# Reshaping an antibody interface against Caulobacter PilZ

The starting design is an antibody Fv that sits across several strands and an adjoining loop of the Caulobacter pilus assembly protein PilZ. Nothing here is measured in a laboratory: the structures are computed, and each outcome is a prediction about the modelled interface.

Target, possibly a single domain: MQNPGKVLCGVFAWDCIVRDQSDTGLRIQMLSSATPPGGFQLVDLATGYAHDVRVIWQKDRELGLRIIRSHDLRGLAPAALQTAKRIWQAGQGRVSAS

Starting design: VH: EVQLQESGPSLVKPSQTLSLTCSVTGDSIESDYWSWIRKFPGNKLEYMGYINSSHNTYYHPSLKSRISITRDTSKNQHYLQLSSVTTEDTATYYCANNDGDYWGEGTLVTVSA VL: DIVLTQSPATLSVTPGDSVSLSCRASQSVSSFLHWYQQKSHESPRLLIKYADERASGIPSRFSGSGSGTDFTLSINSVETEDFGMYFCQQDFFLPYTFGGGTKLEIK

Predicted structure:
């Protein structure tokens, strides 16, 4: 898969591509040299889901992630998810078909 | 089974560099993030920083000018160096894995003239 | 920096009592809040990860709840080996931070 994504870390949002997804894990590729911490929120701009994830391994710009919790942004979102929802909504005009 | 063990001097003089080693058995440090944490007198815990499998590091901002975390994958070890120590650096130092499932036994380091 | 405020500072109980320990974050840490136990002269022991998931080997009398800013560790029927310090820790925002701890002691 080639879903555009955002890694949310503090006040930063870094671009990535979601390469694979299973029920319990994700594999992503960072589009920059930014190094995310061991845990973060990942917004999948194609699906409208945000995932709380933990880094299992890193190789170059590729990260293997465990999914801790997934949040559906496509409806009303609680205050804690407002940043993720705003990022998803802003990306809707820029998501290209794969 | 993963086990971590800290090693290094228990007494360091002010202005010197504190150097500690974390030895990991039963797993490889290539597959995870590895952390240093210290506990001050009075039960205050401070997260000092980490190193990951790509040798990327994070350091606590208050320590950034004095701290270095490095690793040797072939020896399955990672290292803490803290320069220009003062008595305020007296603490028990721990290494731990990313998940927090495994902690070393801790080593008390006293900074005293 | 995220401040984690633990209350009460000390909790005196008799074995068999059920207790709750509080941890409040200065801003949302989502689910990235963990609980540790530390007994005298021992290393911290992970009890609960990600607010509510028991770590491997942790007895079922320990449970966690909460999300965002307000978190609770519950011990159902305290046993004599449970006395010691309890810390919460967040790893959502760098720098990662710990709470000041709650001492669980025998009454």
């Amino acid at each position: 898969m080639q879903n555009p994504g955002k890694v949310l870390c503090g006040v930063f949002a870094w671009d990535c591509i979601v390469r694979d997804q299973s029920d319990t894990g994700l594999r992503i590729q960072m589009l920059s040299s930014a190094t995310p911490p061991g845990g973060f929120q990942l917004v999948d701009l194609a699906t409208g889901y945000a995932h709380d994830v933990r880094v299992i391994w890193q190789k170059d710009r590729e990260l293997g992630l465990r999914i801790i919790r997934s949040h559906d942004l496509r409806g009303l979102a609680p205050a804690a998810l407002q940043t993720a929802k705003r990022i998803w909504q802003a990306g809707q005009g820029r998501v290209s078909a794969s | 089974e993963v086990q971590l063990q800290e090693s290094g001097p228990s007494l360091v003089k002010p202005s010197q560099t504190l150097s500690l080693t974390c030895s990991v058995t039963g797993d490889s440090i290539e597959s995870d993030y590895w952390s240093w944490i210290r506990k001050f007198p009075g039960n205050k815990l401070e997260y000092m920083g980490y190193i990951n499998s790509s040798h990327n590091t994070y350091y606590h901002p208050s320590l950034k000018s004095r701290i270095s975390i490095t690793r040797d994958t072939s020896k399955n070890q990672h290292y803490l160096q803290l320069s220009s120590v003062t008595t305020e650096d007296t603490a028990t130092y721990y290494c731990a894995n990313n998940d927090g499932d495994y902690w070393g036994e801790g080593t008390l380091v006293t900074v005293s003239a | 920096d995220i401040v984690l405020t633990q209350s009460p500072a000390t909790l005196s109980v008799t074995p068999g009592d059920s207790v709750s320990l509080s941890c409040r974050a200065s801003q949302s840490v989502s689910s990235f809040l963990h609980w540790y136990q530390q007994k005298s002269h021992e290393s911290p022991r992970l009890l609960i990860k990600y607010a509510d998931e028991r770590a491997s080997g942790i007895p079922s009398r320990f449970s966690g709840s909460g999300s965002g800013t307000d978190f609770t560790l519950s011990i159902n029927s305290v046993e004599t080996e449970d006395f010691g310090m309890y810390f919460c820790q967040q790893d959502f925002f760098l720098p990662y931070t710990f709470g000041g701890g709650t001492k669980l002691e025998i009454k």

Numbering runs sequentially along each chain. Heavy Tyr33 lies against target Pro37, Gly38 and Val55, hydrogen bonding to Gln58 and the Pro36 backbone. The light chain meets target Phe40, Asp52, Arg54 and Arg66. Binder residues are marked heavy or light, and their partners belong to the target.

## Round 1: light F32K

Can lysine replace this CDR-L1 ring? The variant is a much poorer predicted binder. Light Phe32 rests on Gly39, Phe40 and Asp52, and with lysine no reliable pose emerges. A flexible, charged chain probably cannot replace the flat ring, even beside an aspartate.

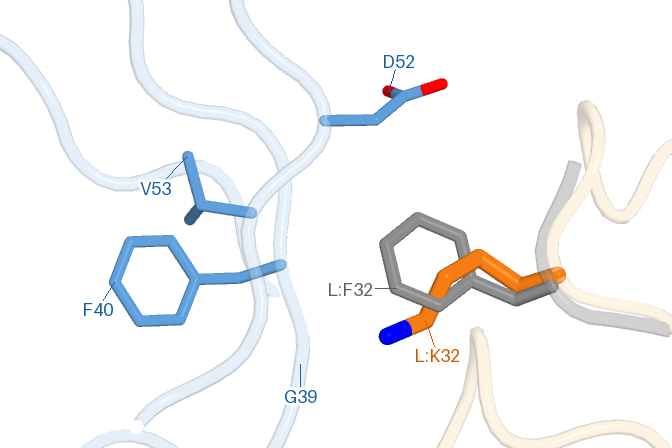
Light F32K, laid onto the earlier pose near Gly39, Phe40 and Asp52, with the old side chain gray, the new orange and target residues blue. In every panel, a dashed line is a polar contact in that particular model; the description keeps to bonds found in a majority of the models.

## Round 2: heavy Y50I and N56Q, light S30N and Y50A

What follows from trimming two tyrosines and lengthening two polar residues? A far poorer predicted binder results, with no dependable placement. Beforehand, heavy Tyr50 grazes Pro36 and Pro37, heavy Asn56 hydrogen bonds to Thr35, and light Ser30 to Asp52. Light Tyr50 bonds to Arg54 and covers Ile68, which alanine could hardly do, though no swap is isolated.

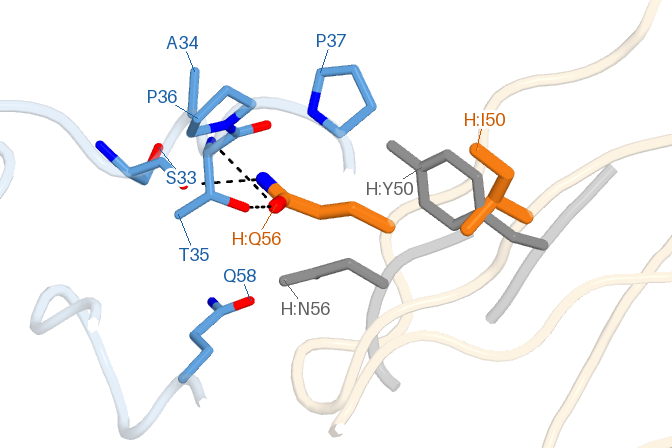
Heavy N56Q and Y50I near target Thr35, Pro36 and Pro37.

## Round 3: heavy Y33V, light S30M, F32Y and Y50H

How do these CDR-H1, L1 and L2 swaps fare? They make a much poorer predicted binder, whose pose is uncertain. Valine lacks heavy Tyr33's reach and hydroxyl, and methionine lacks the hydroxyl light Ser30 offers Asp52. The light-chain rings on Phe40 and Arg54 also turn more polar. Any of these could contribute.

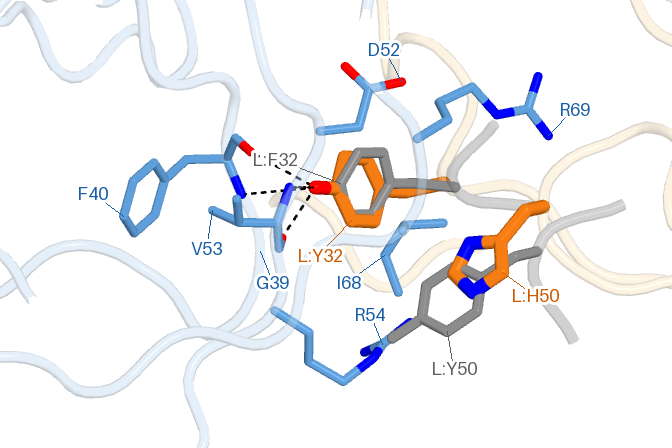
Light F32Y and Y50H near target Phe40, Asp52, Arg54 and Ile68.

## Round 4: heavy D99A, light F93Y

What if CDR-H3 loses a charge and CDR-L3 gains a hydroxyl? The design is about as good a predicted binder as before, and is not kept. Heavy Ala99 only brushes Arg54, where aspartate forms a salt bridge, while either ring at light 93 touches Gly10. That bridge seems dispensable.

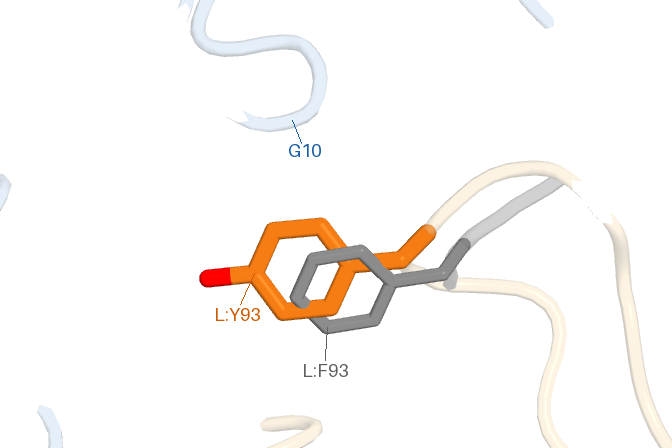
Light F93Y beside target Gly10.

## Round 5: heavy Y33K, light Y50D

Can charges stand in for these tyrosines? This is a far poorer predicted binder, and no convincing complex forms. Aspartate might complement Arg54, but cannot cover Ile68 as light Tyr50 does. Lysine likewise seems ill suited to heavy Tyr33's nonpolar seat on Pro37 and Val55.

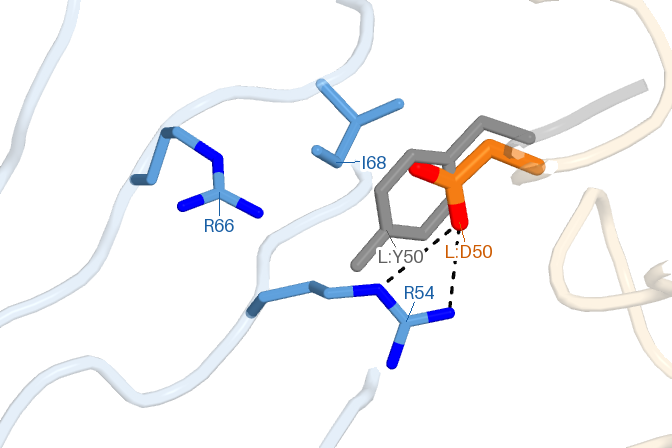
Light Y50D near target Arg54, Arg66 and Ile68.

## Round 6: heavy S31Y, N98G and D99A, light F93Y

What happens when CDR-H1 and H3 swaps join the round 4 pair? The combination is a poorer predicted binder. Heavy 31 still only skims Ile56, heavy Gly98 loses asparagine's faint contact with Gly38 and Val55, and heavy Tyr33 leaves Val55. Since the pair alone is neutral, suspicion falls on the additions.

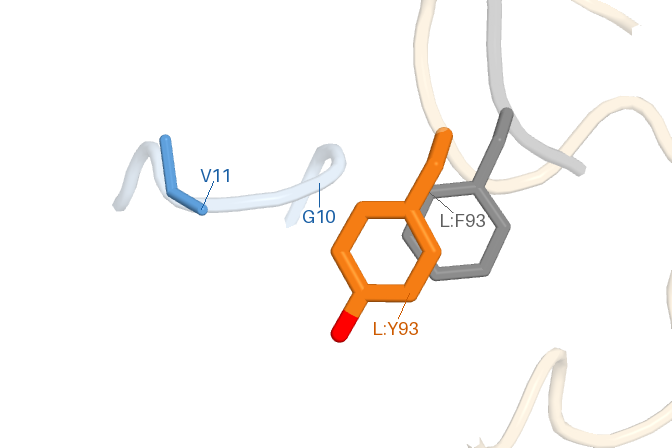
Light F93Y near target Gly10 and Val11.

## Round 7: heavy S53G and D101E

What do a smaller CDR-H2 residue and a longer CDR-H3 acid bring? The result is a better predicted binder and becomes the running best. Heavy Ser53 hardly reaches Gln58, whereas glycine hydrogen bonds to it through the backbone. Heavy Ser31 and Ser54 also gain bonds to Gln58, and heavy Tyr50 settles on Pro37. Neither acid at heavy 101 makes lasting contact. Glycine may let the loop approach more closely, though the swaps are not separated.

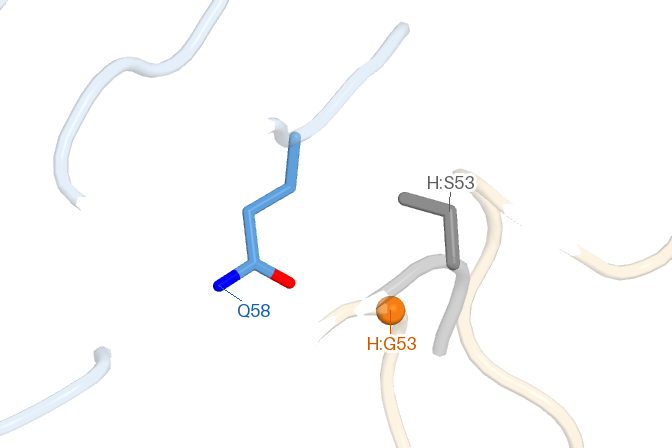
Heavy S53G beside target Gln58.

## Round 8: heavy N56G and N98G, light D52Y and L94M

How do two glycines and two larger residues compare with the running best? They give a much poorer predicted binder. Heavy Asn98 now hydrogen bonds to Arg54 and the backbones of Gly38 and Val55, and glycine forfeits all this. Heavy Gly56 loses Thr35. Light Tyr52 trades a salt bridge with Arg69 for a hydrogen bond and packing, and light Met94 gains packing on Pro37. The polar losses plausibly dominate.

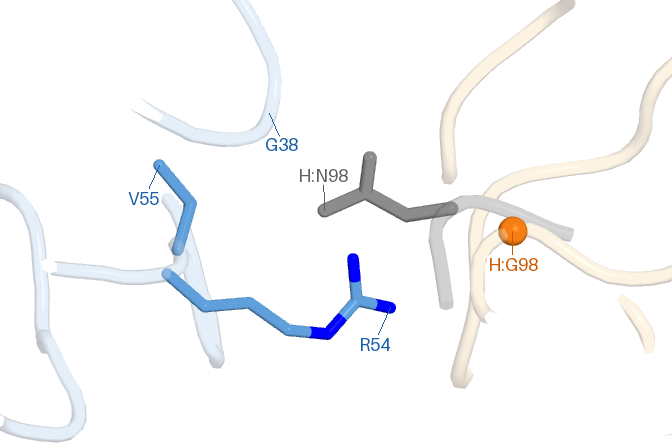
Heavy N98G near target Gly38, Arg54 and Val55.

## Round 9: heavy G53T, light F92L, L94F and Y96T

What if CDR-H2 and L3 are reshaped together? The design becomes a far poorer predicted binder, with its placement unresolved. Branched threonine may disturb heavy Gly53's approach to Gln58. The light swaps also alter Phe92, which lies on Gln41, and Leu94 and Tyr96, which skim Pro37, so the cause stays open.

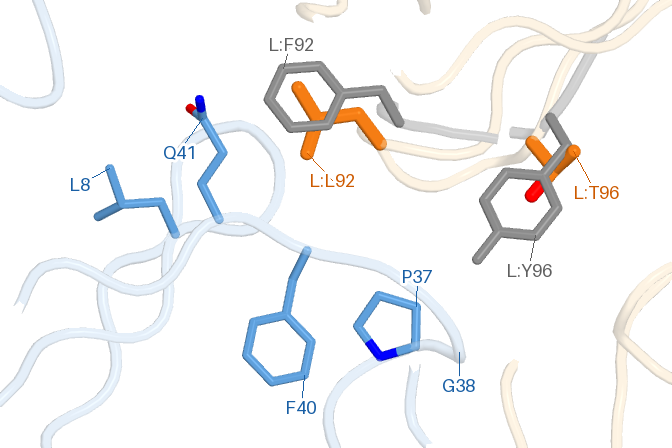
Light F92L and Y96T near target Pro37, Gly38 and Gln41.

## Round 10: heavy S31T and N98H, light F93W and L94I

Are these related side chains interchangeable? Together they yield a much poorer predicted binder. Heavy His98 touches Gly38 without asparagine's hydrogen bonds, and heavy Thr31 loses the backbone bond to Gln58, as CDR-H2 loses bonds there too. Light Trp93 stays on Gly10, while light Ile94 remains marginal. The heavy-chain losses look the likelier cause.

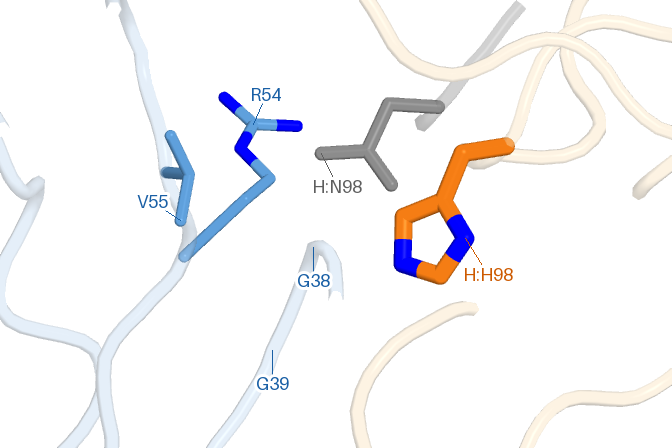
Heavy N98H near target Gly38, Arg54 and Val55.

## Round 11: heavy S31Y, S54N and N98W, light F92L

What comes of a set that puts tryptophan in CDR-H3? A far poorer predicted binder emerges. Heavy Trp98 leans on Gly38 and Arg54 without hydrogen bonding, and light Asp91 loses its salt bridge to Arg54. Heavy Tyr31 makes no stable contact, heavy Asn54 loses serine's bonds to Gln58 and Asp60, and light 92 shifts from Gln41 to Phe40. The bulky indole may push the surfaces apart.

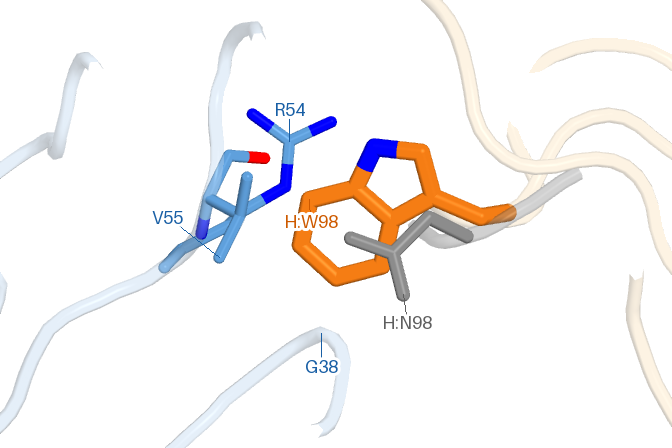
Heavy N98W near target Gly38, Arg54 and Val55.

## Round 12: heavy D99Y, light D91W

Can aromatics replace these CDR-H3 and L3 acids? This variant is a much poorer predicted binder and finds no trustworthy pose. Both aspartates form salt bridges with Arg54. Round 4 tolerates losing heavy Asp99, so the loss of light Asp91, or crowding by the rings, is the likelier explanation.

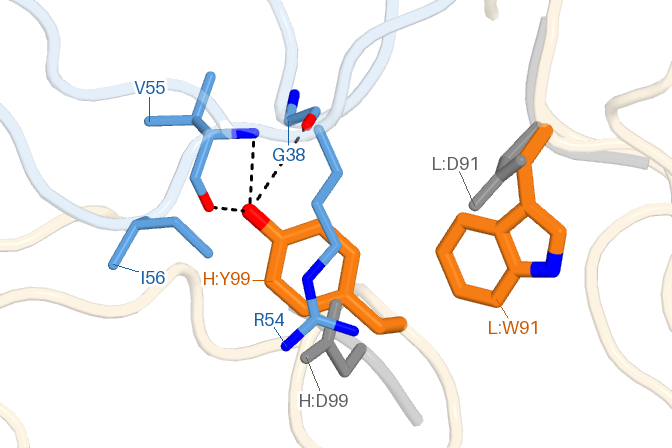
Heavy D99Y and light D91W around target Arg54.

## Round 13: heavy S31Y

What does this CDR-H1 swap do alone? It makes a better predicted binder, the new running best. Tyrosine keeps serine's Trp57 contact and backbone bond to Gln58, and adds packing on Lys59, although heavy Asn52 loses its Gln58 bond. The ring probably suits lysine's long hydrocarbon stem. Its poorer showings in rounds 6 and 11 both come with heavy Asn98 replaced.

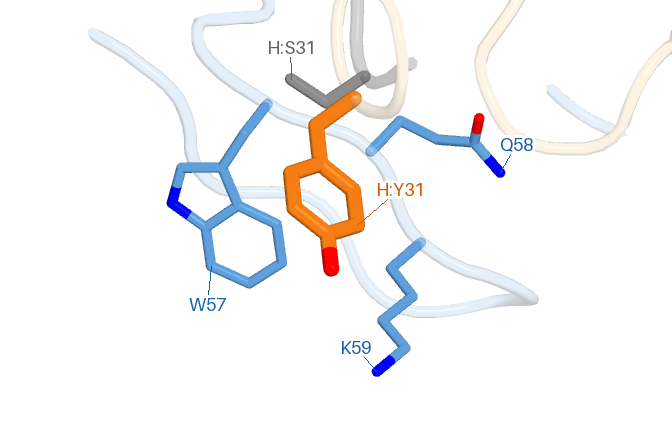
Heavy S31Y beside target Trp57, Gln58 and Lys59.

## Round 14: light E53T

Does this CDR-L2 charge matter? Without it, the design is a poorer predicted binder. Glutamate forms a salt bridge with Arg66, while the shorter, neutral threonine has no lasting partner, and light Phe32 slips off Val53. The acid may also offset light Lys49, a framework residue close to Arg66.

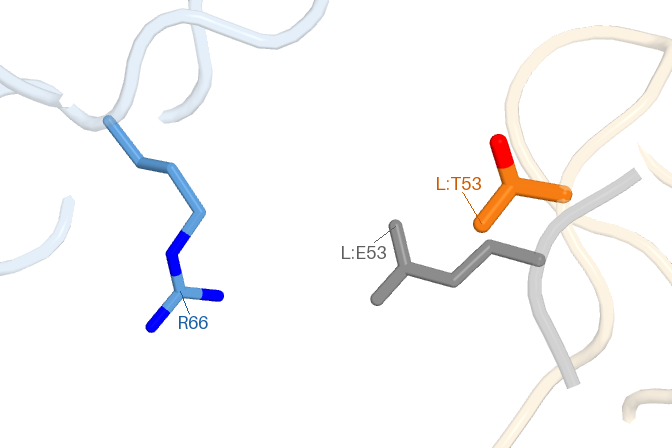
Light E53T beside target Arg66.

## Round 15: light Y96H

Will a smaller ring serve in CDR-L3? Histidine gives a far poorer predicted binder. Tyrosine only brushes Pro37, Gly38 and Gly39, and histidine just Pro37, which hardly explains the drop. Bonds to Gln58 shift from heavy Gly53 and the Ser54 backbone to heavy Tyr33 and Asn52, suggesting that light Tyr96 helps position the heavy chain.

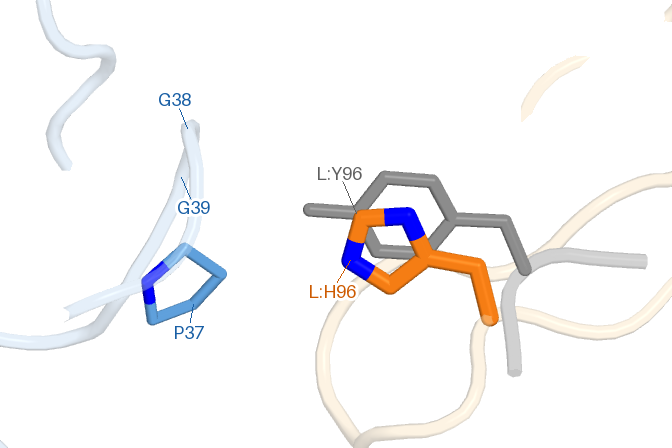
Light Y96H near target Pro37, Gly38 and Gly39.

## Round 16: heavy Y50M, G53L and S54N, light E53A

What if CDR-H2 is rebuilt while CDR-L2 loses its glutamate? The outcome is a much poorer predicted binder. Heavy Met50 scarcely touches Pro37, heavy Leu53 and Asn54 lose the bonds to Gln58, and light Ala53 cannot bridge to Arg66. Leucine may crowd the loop, compounding a charge loss like that of round 14.

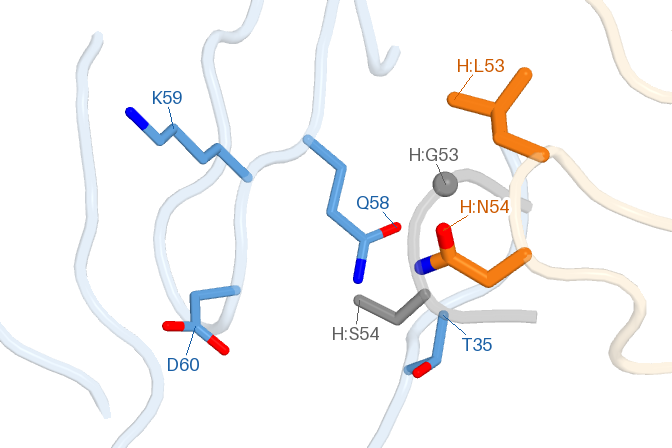
Heavy S54N and G53L near target Gln58, Lys59 and Asp60.

## Round 17: heavy E30Q, light Y96L

How do a CDR-H1 amide and a CDR-L3 leucine fare? The pair makes a far poorer predicted binder. Heavy 30 loses its faint touch on Gln58, and light 96 its touch on the Pro37 loop. Heavy Tyr31 and Gly53 lose their Gln58 bonds despite gains elsewhere. The resemblance to round 15 points toward light 96.

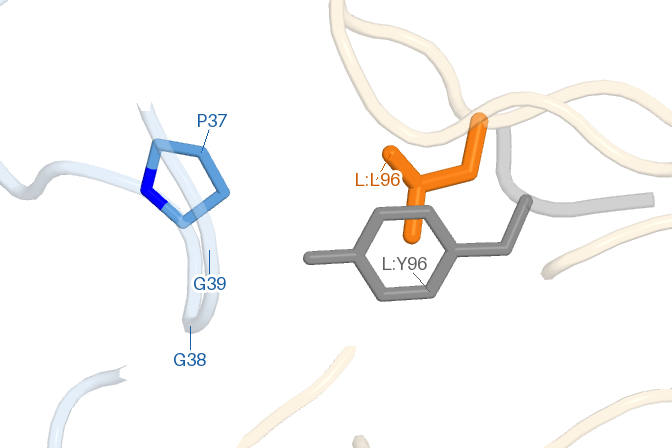
Light Y96L near target Pro37, Gly38 and Gly39.

## Round 18: heavy D32K, S54N and D99S, light F92L

What follows when two acids go, alongside CDR-H2 and L3 swaps? The design is a better predicted binder and takes over as the running best. Heavy Asn54 gives up serine's Gln58 bonds but keeps the bond to the Asp60 backbone and packs there. Heavy Asn52 regains Gln58, heavy Tyr31 moves from Trp57 onto Gln58, and light Leu92 meets Phe40 instead of Gln41. Heavy 32 still only grazes Ile56, and heavy 99 has no stable contact before or after. No single swap can take the credit.

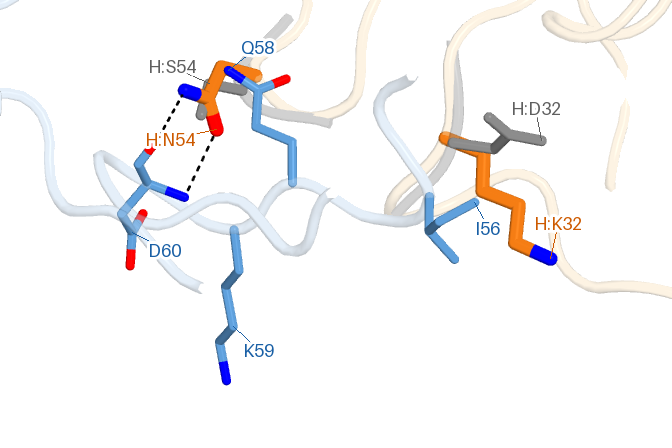
Heavy S54N and D32K near target Ile56, Gln58 and Asp60.

## The resulting design

The overall best is the round 18 design, a far better predicted binder than the start, with a confidently modelled interface. It carries heavy S31Y, D32K, S53G, S54N, D99S and D101E, and light F92L. Three of these appear in round 11, which strengthens the suspicion against N98W.

Final design: VH: EVQLQESGPSLVKPSQTLSLTCSVTGDSIEYKYWSWIRKFPGNKLEYMGYINGNHNTYYHPSLKSRISITRDTSKNQHYLQLSSVTTEDTATYYCANNSGEYWGEGTLVTVSA VL: DIVLTQSPATLSVTPGDSVSLSCRASQSVSSFLHWYQQKSHESPRLLIKYADERASGIPSRFSGSGSGTDFTLSINSVETEDFGMYFCQQDLFLPYTFGGGTKLEIK

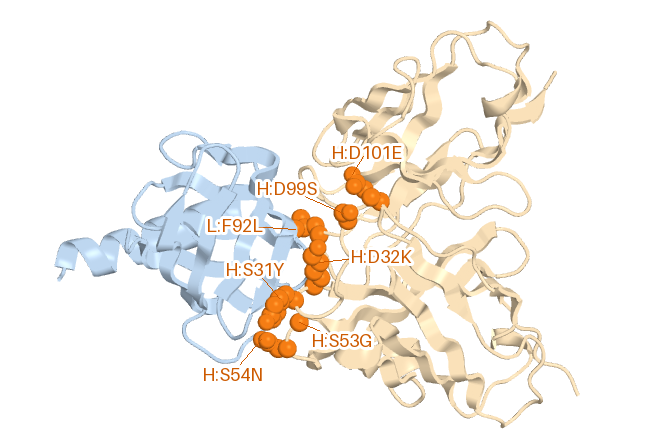
The final complex, with the target pale blue, the binder pale orange and side chains that differ from the start as orange spheres.

## What this target wants

The predictions favor a close fit around target Gln58, with tyrosine at heavy 31, glycine at heavy 53 and asparagine at heavy 52. Heavy Asn98 supplies a compact amide for Arg54 and the exposed backbone of Gly38 and Val55. Every design replacing it is a poorer predicted binder, though always with other swaps present.

They also favor keeping rings at heavy 33 and 50 over Pro37, light 32 over Phe40 and light 50 beside Arg54 and Ile68. Light Tyr96 matters despite its slight contact. Acids at light 53 and 91 complement Arg66 and Arg54, and light Ser30 and Ser31 offer hydroxyls to Asp52, while heavy 99 needs no charge.

The predictions argue against charged replacements for the interface rings, bulk at heavy 53 or 98, and removing the acid that faces Arg66.